A surface of beta strands and loops, with greasy side chains scattered among polar and charged ones, poses an awkward problem: a binder must cover the nonpolar patches without stranding the groups that need hydrogen bonds. Here that surface belonged to a DUF3224 family protein from Deinococcus, and the binder was a 126-residue nanobody.

Target, possibly one domain of the protein: MSAVASGTFAVTFRPPGDLPAVVPGIQELAFDKLWTGDLSGHSQGHMLAYAQTAYVALEVFTGTLAGRTGQFAFAHLGDQAQGQQRLLYRIVEGSGQGDLSGICGELSLSITDQEHRYAVHYTL

Starting nanobody: QVQLVESGGGLVQAGGSLRLSCAASGNISSMKIVGWYRQTPGSQRELVATIDARGSWDAGNTNYVDSVKGRFTISGDNAKNTVYLQMSSLKPEDTAVYYCNLISISRRGGGASNYWGQGTQVTVSS

This is the structural model for those sequences.
Amino acid sequence: MSAVASGTFAVTFRPPGDLPAVVPGIQELAFDKLWTGDLSGHSQGHMLAYAQTAYVALEVFTGTLAGRTGQFAFAHLGDQAQGQQRLLYRIVEGSGQGDLSGICGELSLSITDQEHRYAVHYTL
Amino acid sequence: QVQLVESGGGLVQAGGSLRLSCAASGNISSMKIVGWYRQTPGSQRELVATIDARGSWDAGNTNYVDSVKGRFTISGDNAKNTVYLQMSSLKPEDTAVYYCNLISISRRGGGASNYWGQGTQVTVSS
Repeated sequence: MSAVASGTFAVTFRPPGDLPAVVPGIQELAFDKLWTGDLSGHSQGHMLAYAQTAYVALEVFTGTLAGRTGQFAFAHLGDQAQGQQRLLYRIVEGSGQGDLSGICGELSLSITDQEHRYAVHYTL
Repeated sequence: QVQLVESGGGLVQAGGSLRLSCAASGNISSMKIVGWYRQTPGSQRELVATIDARGSWDAGNTNYVDSVKGRFTISGDNAKNTVYLQMSSLKPEDTAVYYCNLISISRRGGGASNYWGQGTQVTVSS
């Protein structure tokens, strides 16, 4: 059935290990998120970013969604044109594990300087 | 672009102190994470200390690797766009090239950019 999970996450970034950027203008970063609300847990991921204007990322969430415990991956593509962010942020189909096996859906964000607020529209 | 220049490295006896400086120039975001990493030959760069400098170089949450807690202090000077690593009670195992890292975080959700300095050598002799 379809549902909506809402809440916030806190994100931090760190440089990836020893691997230097090999393509000028593309930066690689690792990130970690702590999820609060209907998603409760953590995720880890990597991103490739071009000059703070575009990025792709993969991340794996581990934790609880509305009482269901498991793991799944997100894939996202973000870019920014004329001060407007465009974001595709989807659950990777087939990535669900545990009580989240079969999860599909999309995430939307509302971002302020202090807060990343999410809504995940999902099916199980 | 952001440029980072480290200074303050050198040779020091065990038990001594050094202060490393990392001067930043260019278009520096108010949303940033700044840190020190170190590397010995044949190893990966390891975290030493970070400061989450939201809006100010001298305010934010700090984090340290366990091996330097109580001996090293990270701090910043907003007027000079400079971050420091005060190293005390130095040990031979602190010998490494120390690198400054700055991650500039987009205010509008466009991601982040990662900048490194050239490194400064710290050598601790017994």

All structures and effects on binding came from computation, and none was measured. Numbering runs sequentially along each chain, without antibody conventions. Every edit was in the binder, and each mutant was compared with the reference, the best design up to that point.

## Mutant 1: Ser104

The first edit put glycine in place of Ser104 in CDR3. The starting design could not be placed reliably on the target, so the serine had no known partners. Predicted binding dropped. The mutant's position was uncertain too, though glycine may have loosened the loop.

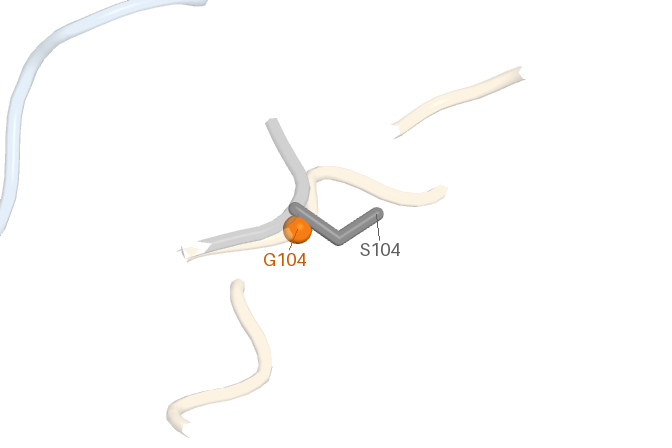
Glycine in place of Ser104, with no target residue near enough to draw; close-ups show old side chains in gray, new ones in orange and target residues in blue. In every panel, a dashed line is a polar contact in that particular model; the description keeps to bonds found in a majority of the models.

## Mutant 2: Asn114

Isoleucine went in place of Asn114, a CDR3 residue with no assignable contacts. After this edit, the computed affinity was lower. No trustworthy pose emerged to explain the cost of trading an amide for a branched hydrocarbon.

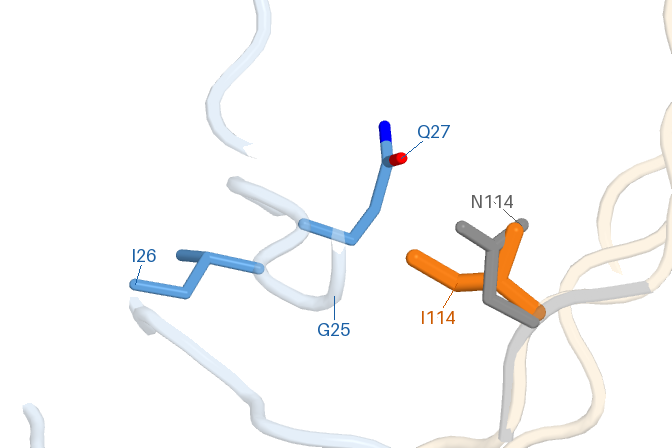
Isoleucine in place of Asn114, with target Gly25, Ile26 and Gln27.

## Mutant 3: Ala112

Glutamate in place of Ala112 added length and negative charge to CDR3, where the alanine's partners were unknown. Affinity was estimated to be lower than the reference's. With the docking still unresolved, size and charge could not be told apart as causes.

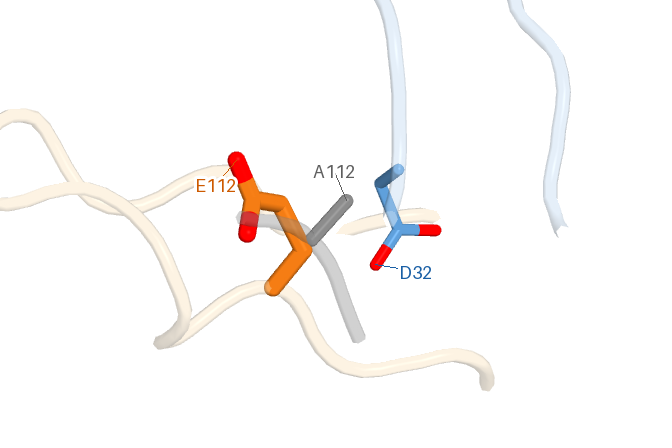
Glutamate in place of Ala112, with target Asp32.

## Mutant 4: Arg108

Glutamate in place of Arg108 reversed a CDR3 charge whose surroundings were undefined. It was a setback for predicted binding, and the model offered no dependable contacts to say why.

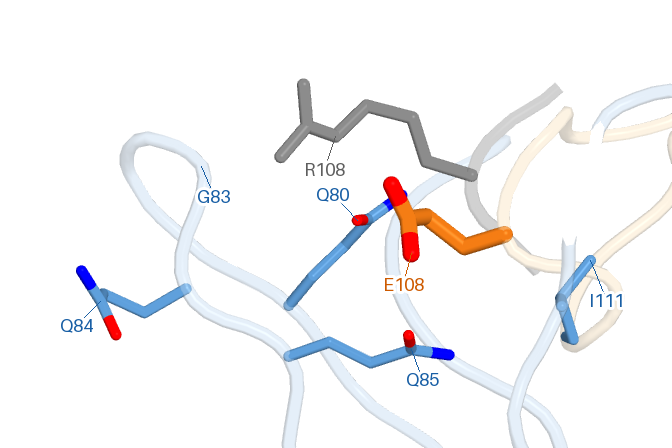
Glutamate in place of Arg108, with target Gln80, Gln85 and Ile111.

## Mutant 5: Ile105

Threonine in place of Ile105, also without established partners, made this CDR3 position smaller and more polar. The modelled hold on the target loosened. The pose stayed uncertain, but lost nonpolar surface was a plausible cause.

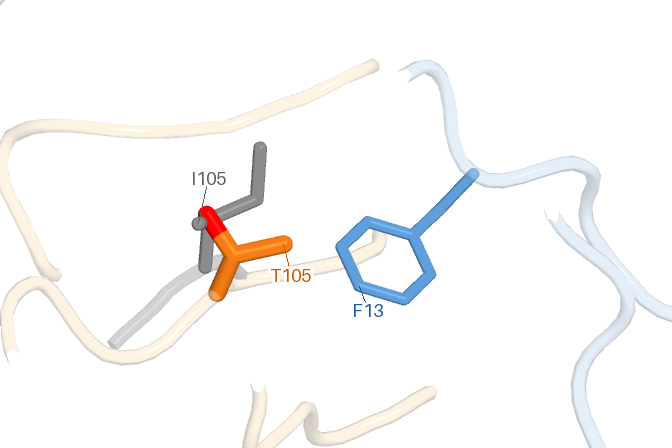
Threonine in place of Ile105, with target Phe13.

## Mutant 6: Ile105

Lysine in place of Ile105 put a long, charged side chain at the same unmapped position. Predicted binding fell, again without a credible pose. Together with threonine, this suggested a preference for hydrocarbon here.

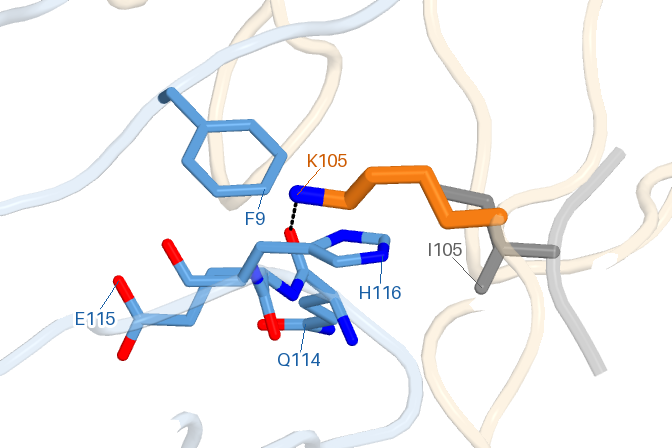
Lysine in place of Ile105, with target Phe9, Gln114, Glu115 and His116.

## Mutant 7: Arg107

Lysine in place of Arg107 kept the positive charge of a CDR3 residue whose contacts were undetermined. Afterwards the computed affinity was about the same, so the reference was retained. A conservative exchange may simply have mattered little in a binder with no settled position.

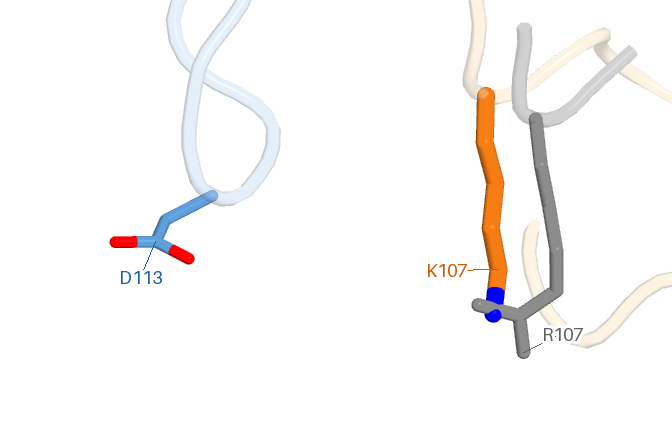
Lysine in place of Arg107, with target Asp113.

## Mutant 8: Ala112, Ser113 and Asn114

Three CDR3 edits came together: aspartate in place of Ala112, asparagine in place of Ser113 and leucine in place of Asn114. None of the old residues had reliable contacts. Estimated affinity was below that of the reference, and the placement remained doubtful. The result echoed the earlier acid at 112 and hydrocarbon at 114, but no single edit could be blamed.

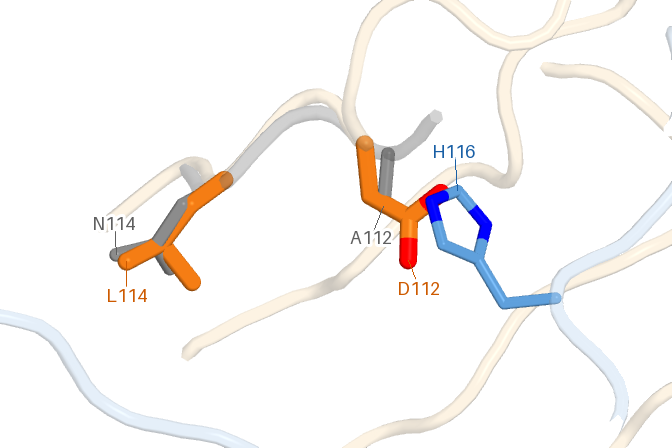
Leucine in place of Asn114 and aspartate in place of Ala112, with target His116.

## Mutant 9: Arg54

Aspartate in place of Arg54 reversed a charge in CDR2, where the arginine had no identifiable partner. This was an improvement for predicted binding, and the mutant became the reference. The binder now had a defined pose, yet Asp54 made no persistent contact with the target. The contacts left the gain unexplained; an indirect effect on charge balance or loop shape was possible.

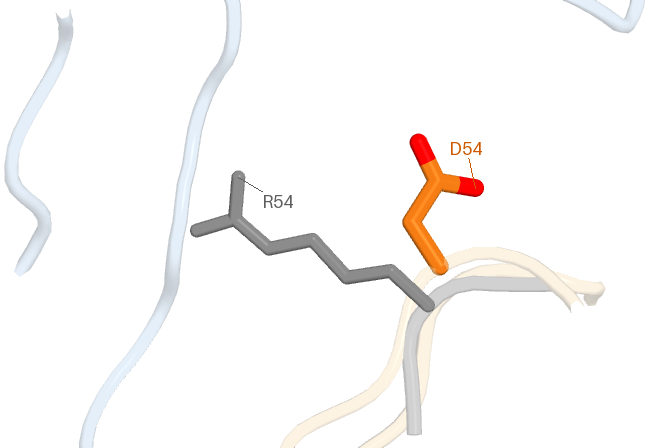
Aspartate in place of Arg54, with no target residue near enough to draw.

## Mutant 10: Arg107

Methionine went in place of Arg107. In the new reference, this arginine hydrogen-bonded to the backbone of target Thr112 and lay against target Asp113, while its own backbone bonded to target His116. The modelled grip weakened, and the pose became unreliable. Methionine lacks the charge and side-chain donors that arginine and lysine share, which probably mattered beside an acidic loop.

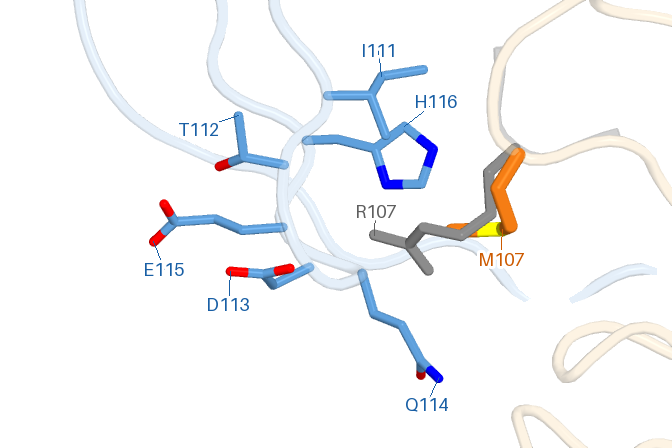
Methionine in place of Arg107, with target Thr112, Asp113 and His116.

## Mutant 11: Thr50

Tyrosine went in place of Thr50, a CDR2 residue that made no lasting contact. Predicted binding rose, and the edit was carried forward alongside Asp54.

Tyr50 rested on target Pro15, as did binder Leu47. Binder Tyr37 gained a hydrogen bond to the backbone of target Pro16, and the backbone of binder Ser106 gained one to target Gln52, although Arg107 lost its bond to target His116. Aromatic rings stack well on proline, and the longer side chain probably closed a gap that threonine could not span.

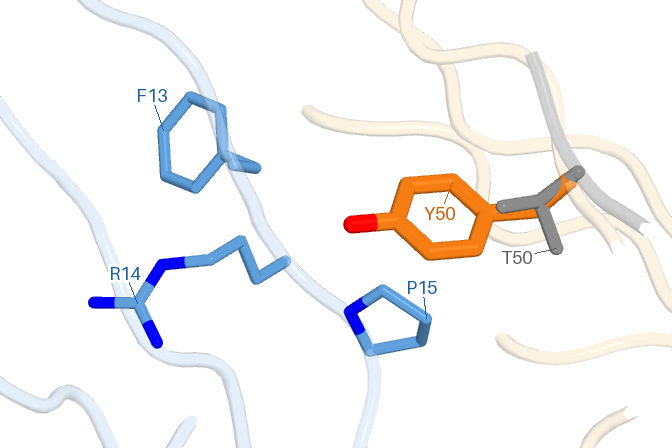
Tyrosine in place of Thr50, with target Phe13, Arg14 and Pro15.

## Mutant 12: Ile103, Gly109 and Ala112

This CDR3 mutant combined threonine in place of Ile103, aspartate in place of Gly109 and leucine in place of Ala112. Ile103 had leaned on target Gln27 and Leu29, while Gly109 and Ala112 made backbone-to-backbone hydrogen bonds with target Asp79 and Ala51, respectively.

After these edits, the computed affinity was far lower and no convincing pose survived. Threonine may have weakened the packing, aspartate may have repelled target Asp79, or leucine may have crowded a close backbone pairing. The mutant could not separate these possibilities.

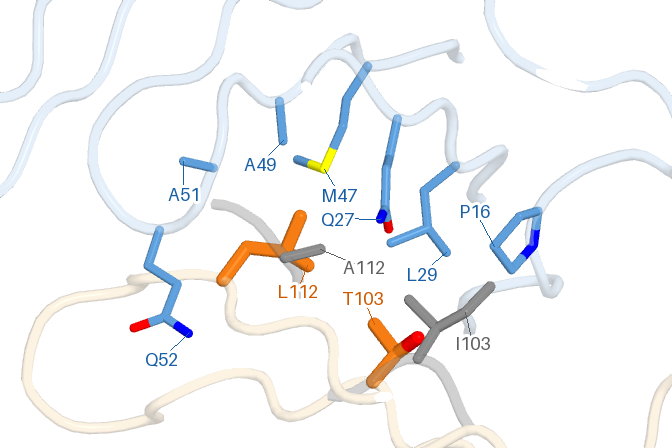
Leucine in place of Ala112 and threonine in place of Ile103, with target Gln27, Leu29, Ala51 and Gln52.

## Mutant 13: Lys32

Arginine went in place of Lys32, a CDR1 residue with no stable contact. Affinity was estimated to be close to the reference's, and the edit was not kept. Arg32 found no regular partner either. Elsewhere, a hydrogen bond to target Gln52 appeared from binder Ser113 as the one from Ser106 vanished, and binder Met31 left target His116. These shifts apparently balanced out.

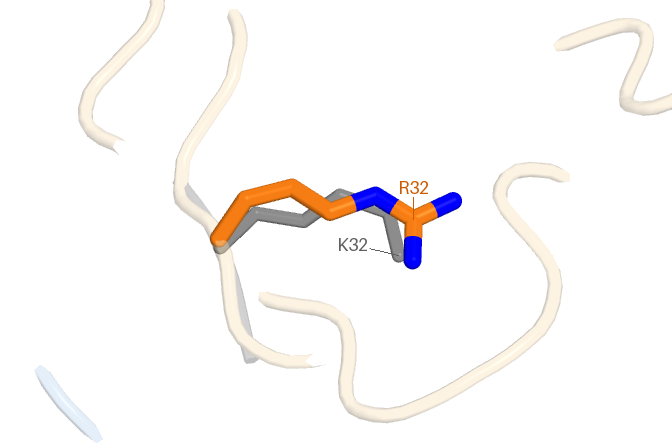
Arginine in place of Lys32, with no target residue near enough to draw.

## Mutant 14: Ile105

Glutamate went in place of Ile105, which now sat against target Phe13 and Leu29. It was a large setback for predicted binding.

The pose shifted. Glu105 still touched target Phe13 and hydrogen-bonded to target His116, but had left Leu29. Binder Lys32 and Ala112 moved onto target Phe13, while Met31 came off it. The new contacts presumably could not repay the cost of putting a carboxylate on a greasy patch, consistent with the earlier threonine and lysine results.

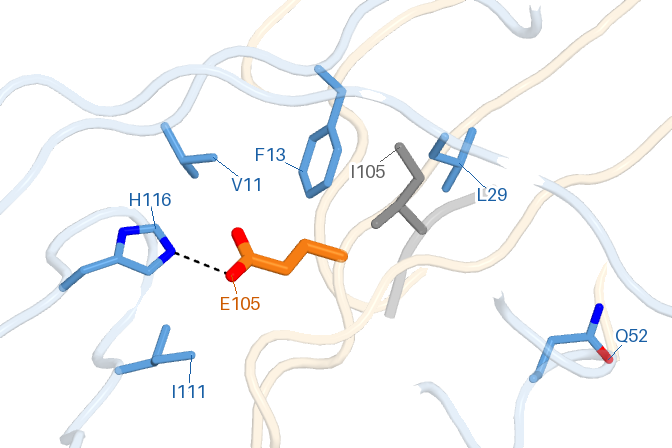
Glutamate in place of Ile105, with target Phe13, Leu29 and His116.

## Mutant 15: Ser106

Glycine went in place of Ser106, a CDR3 residue whose backbone hydrogen-bonded to target Gln52. The modelled hold stayed about level, and the reference stood. Gly106 made the same bond, while binder Ser113 switched from packing against that glutamine to hydrogen-bonding with it. The serine side chain at 106 was probably dispensable because the main chain did the work.

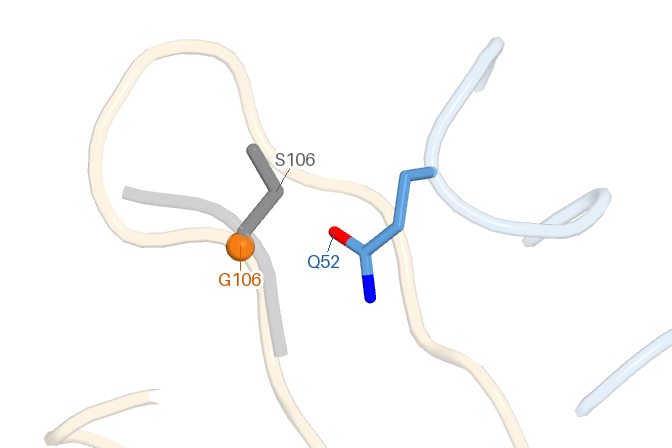
Glycine in place of Ser106, with target Gln52.

## Mutant 16: Tyr50

Arginine went in place of Tyr50, the ring lying on target Pro15. Predicted binding dropped. Arg50 still reached that proline and formed a salt bridge with target Asp18, and binder Ala53 paired with the backbone of target Phe13. However, binder Tyr37 lost its bond to target Pro16, and Leu47 slid from Pro15 toward Asp18. The ring seemed to organize its neighbours in a way that neither threonine nor arginine could.

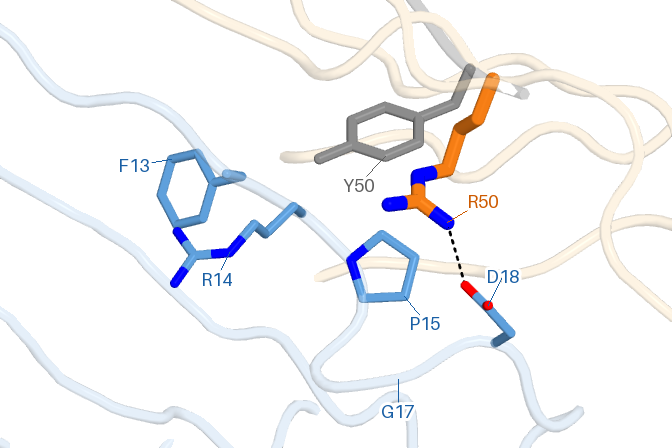
Arginine in place of Tyr50, with target Pro15 and Asp18.

## Mutant 17: Lys32, Ile33 and Asn114

This mutant combined arginine in place of Lys32 and leucine in place of Ile33, both in CDR1, with serine in place of Asn114. Lys32 had no consistent partner, Ile33 touched target Phe13, Arg14 and Pro15, and Asn114 both lay against and hydrogen-bonded to target Gln27. After these edits, the computed affinity was higher, and all three were kept.

Arg32 now bonded to the backbone of target Val11 and covered target Phe13. Leu33 retained Phe13 and Pro15, and Ser114 retained the bond to Gln27. Binder Arg45 reached target Leu19 and Ser113 bonded to target Gln52, while Met31 lost its contacts with target Phe13 and His116. Since arginine alone had been neutral, the gain apparently required one or both of the other edits, perhaps by making room for it.

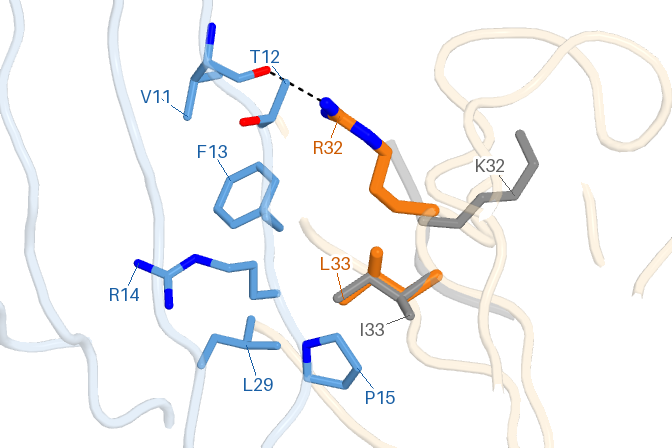
Leucine in place of Ile33 and arginine in place of Lys32, with target Val11, Phe13 and Pro15.

## What the target asked for

That last mutant was the best overall, carrying Arg32, Leu33, Tyr50, Asp54 and Ser114. Its interface was modelled with confidence, and its predicted binding was far better than the starting design's.

Final nanobody: QVQLVESGGGLVQAGGSLRLSCAASGNISSMRLVGWYRQTPGSQRELVAYIDADGSWDAGNTNYVDSVKGRFTISGDNAKNTVYLQMSSLKPEDTAVYYCNLISISRRGGGASSYWGQGTQVTVSS

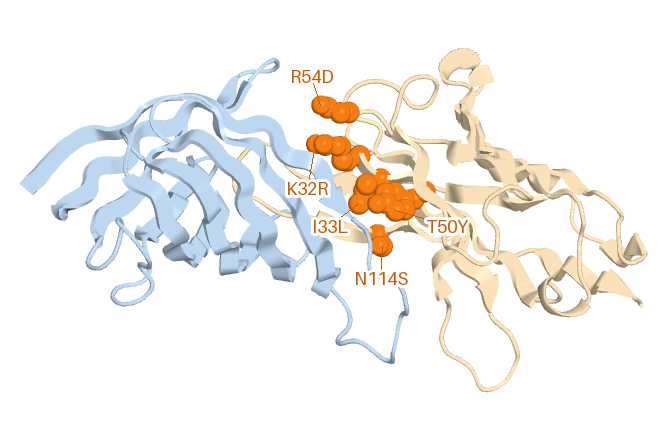
The final complex, with the target pale blue, the binder pale orange and side chains that differ from the start as orange spheres.

The predictions favored nonpolar cover for target Phe13, Pro15 and Leu29, supplied by binder Leu33, Ile103, Ile105 and an aromatic ring at 50. The framework extended that cover, with Leu47 on target Pro15 and Tyr37, Gln44, Arg45 and Trp116 around target Leu19.

Hydrogen bonds surrounded this core. Binder Arg32, Asp52, Tyr37, Leu47 and Arg45 engaged the target backbone between Val11 and Leu19. In CDR3, small residues suited the close approach: Ala112 paired with target Ala51, Ser104 and Ser113 bonded to target Gln52, and Ser114 to target Gln27.

The models also preferred aspartate over arginine at binder position 54, and basic residues at 107 and 108, although final contacts did not account for those side chains. They disfavored polar or charged residues at 105, glycine at 104, glutamate at 112, isoleucine at 114, and giving up the ring at 50 for a salt bridge.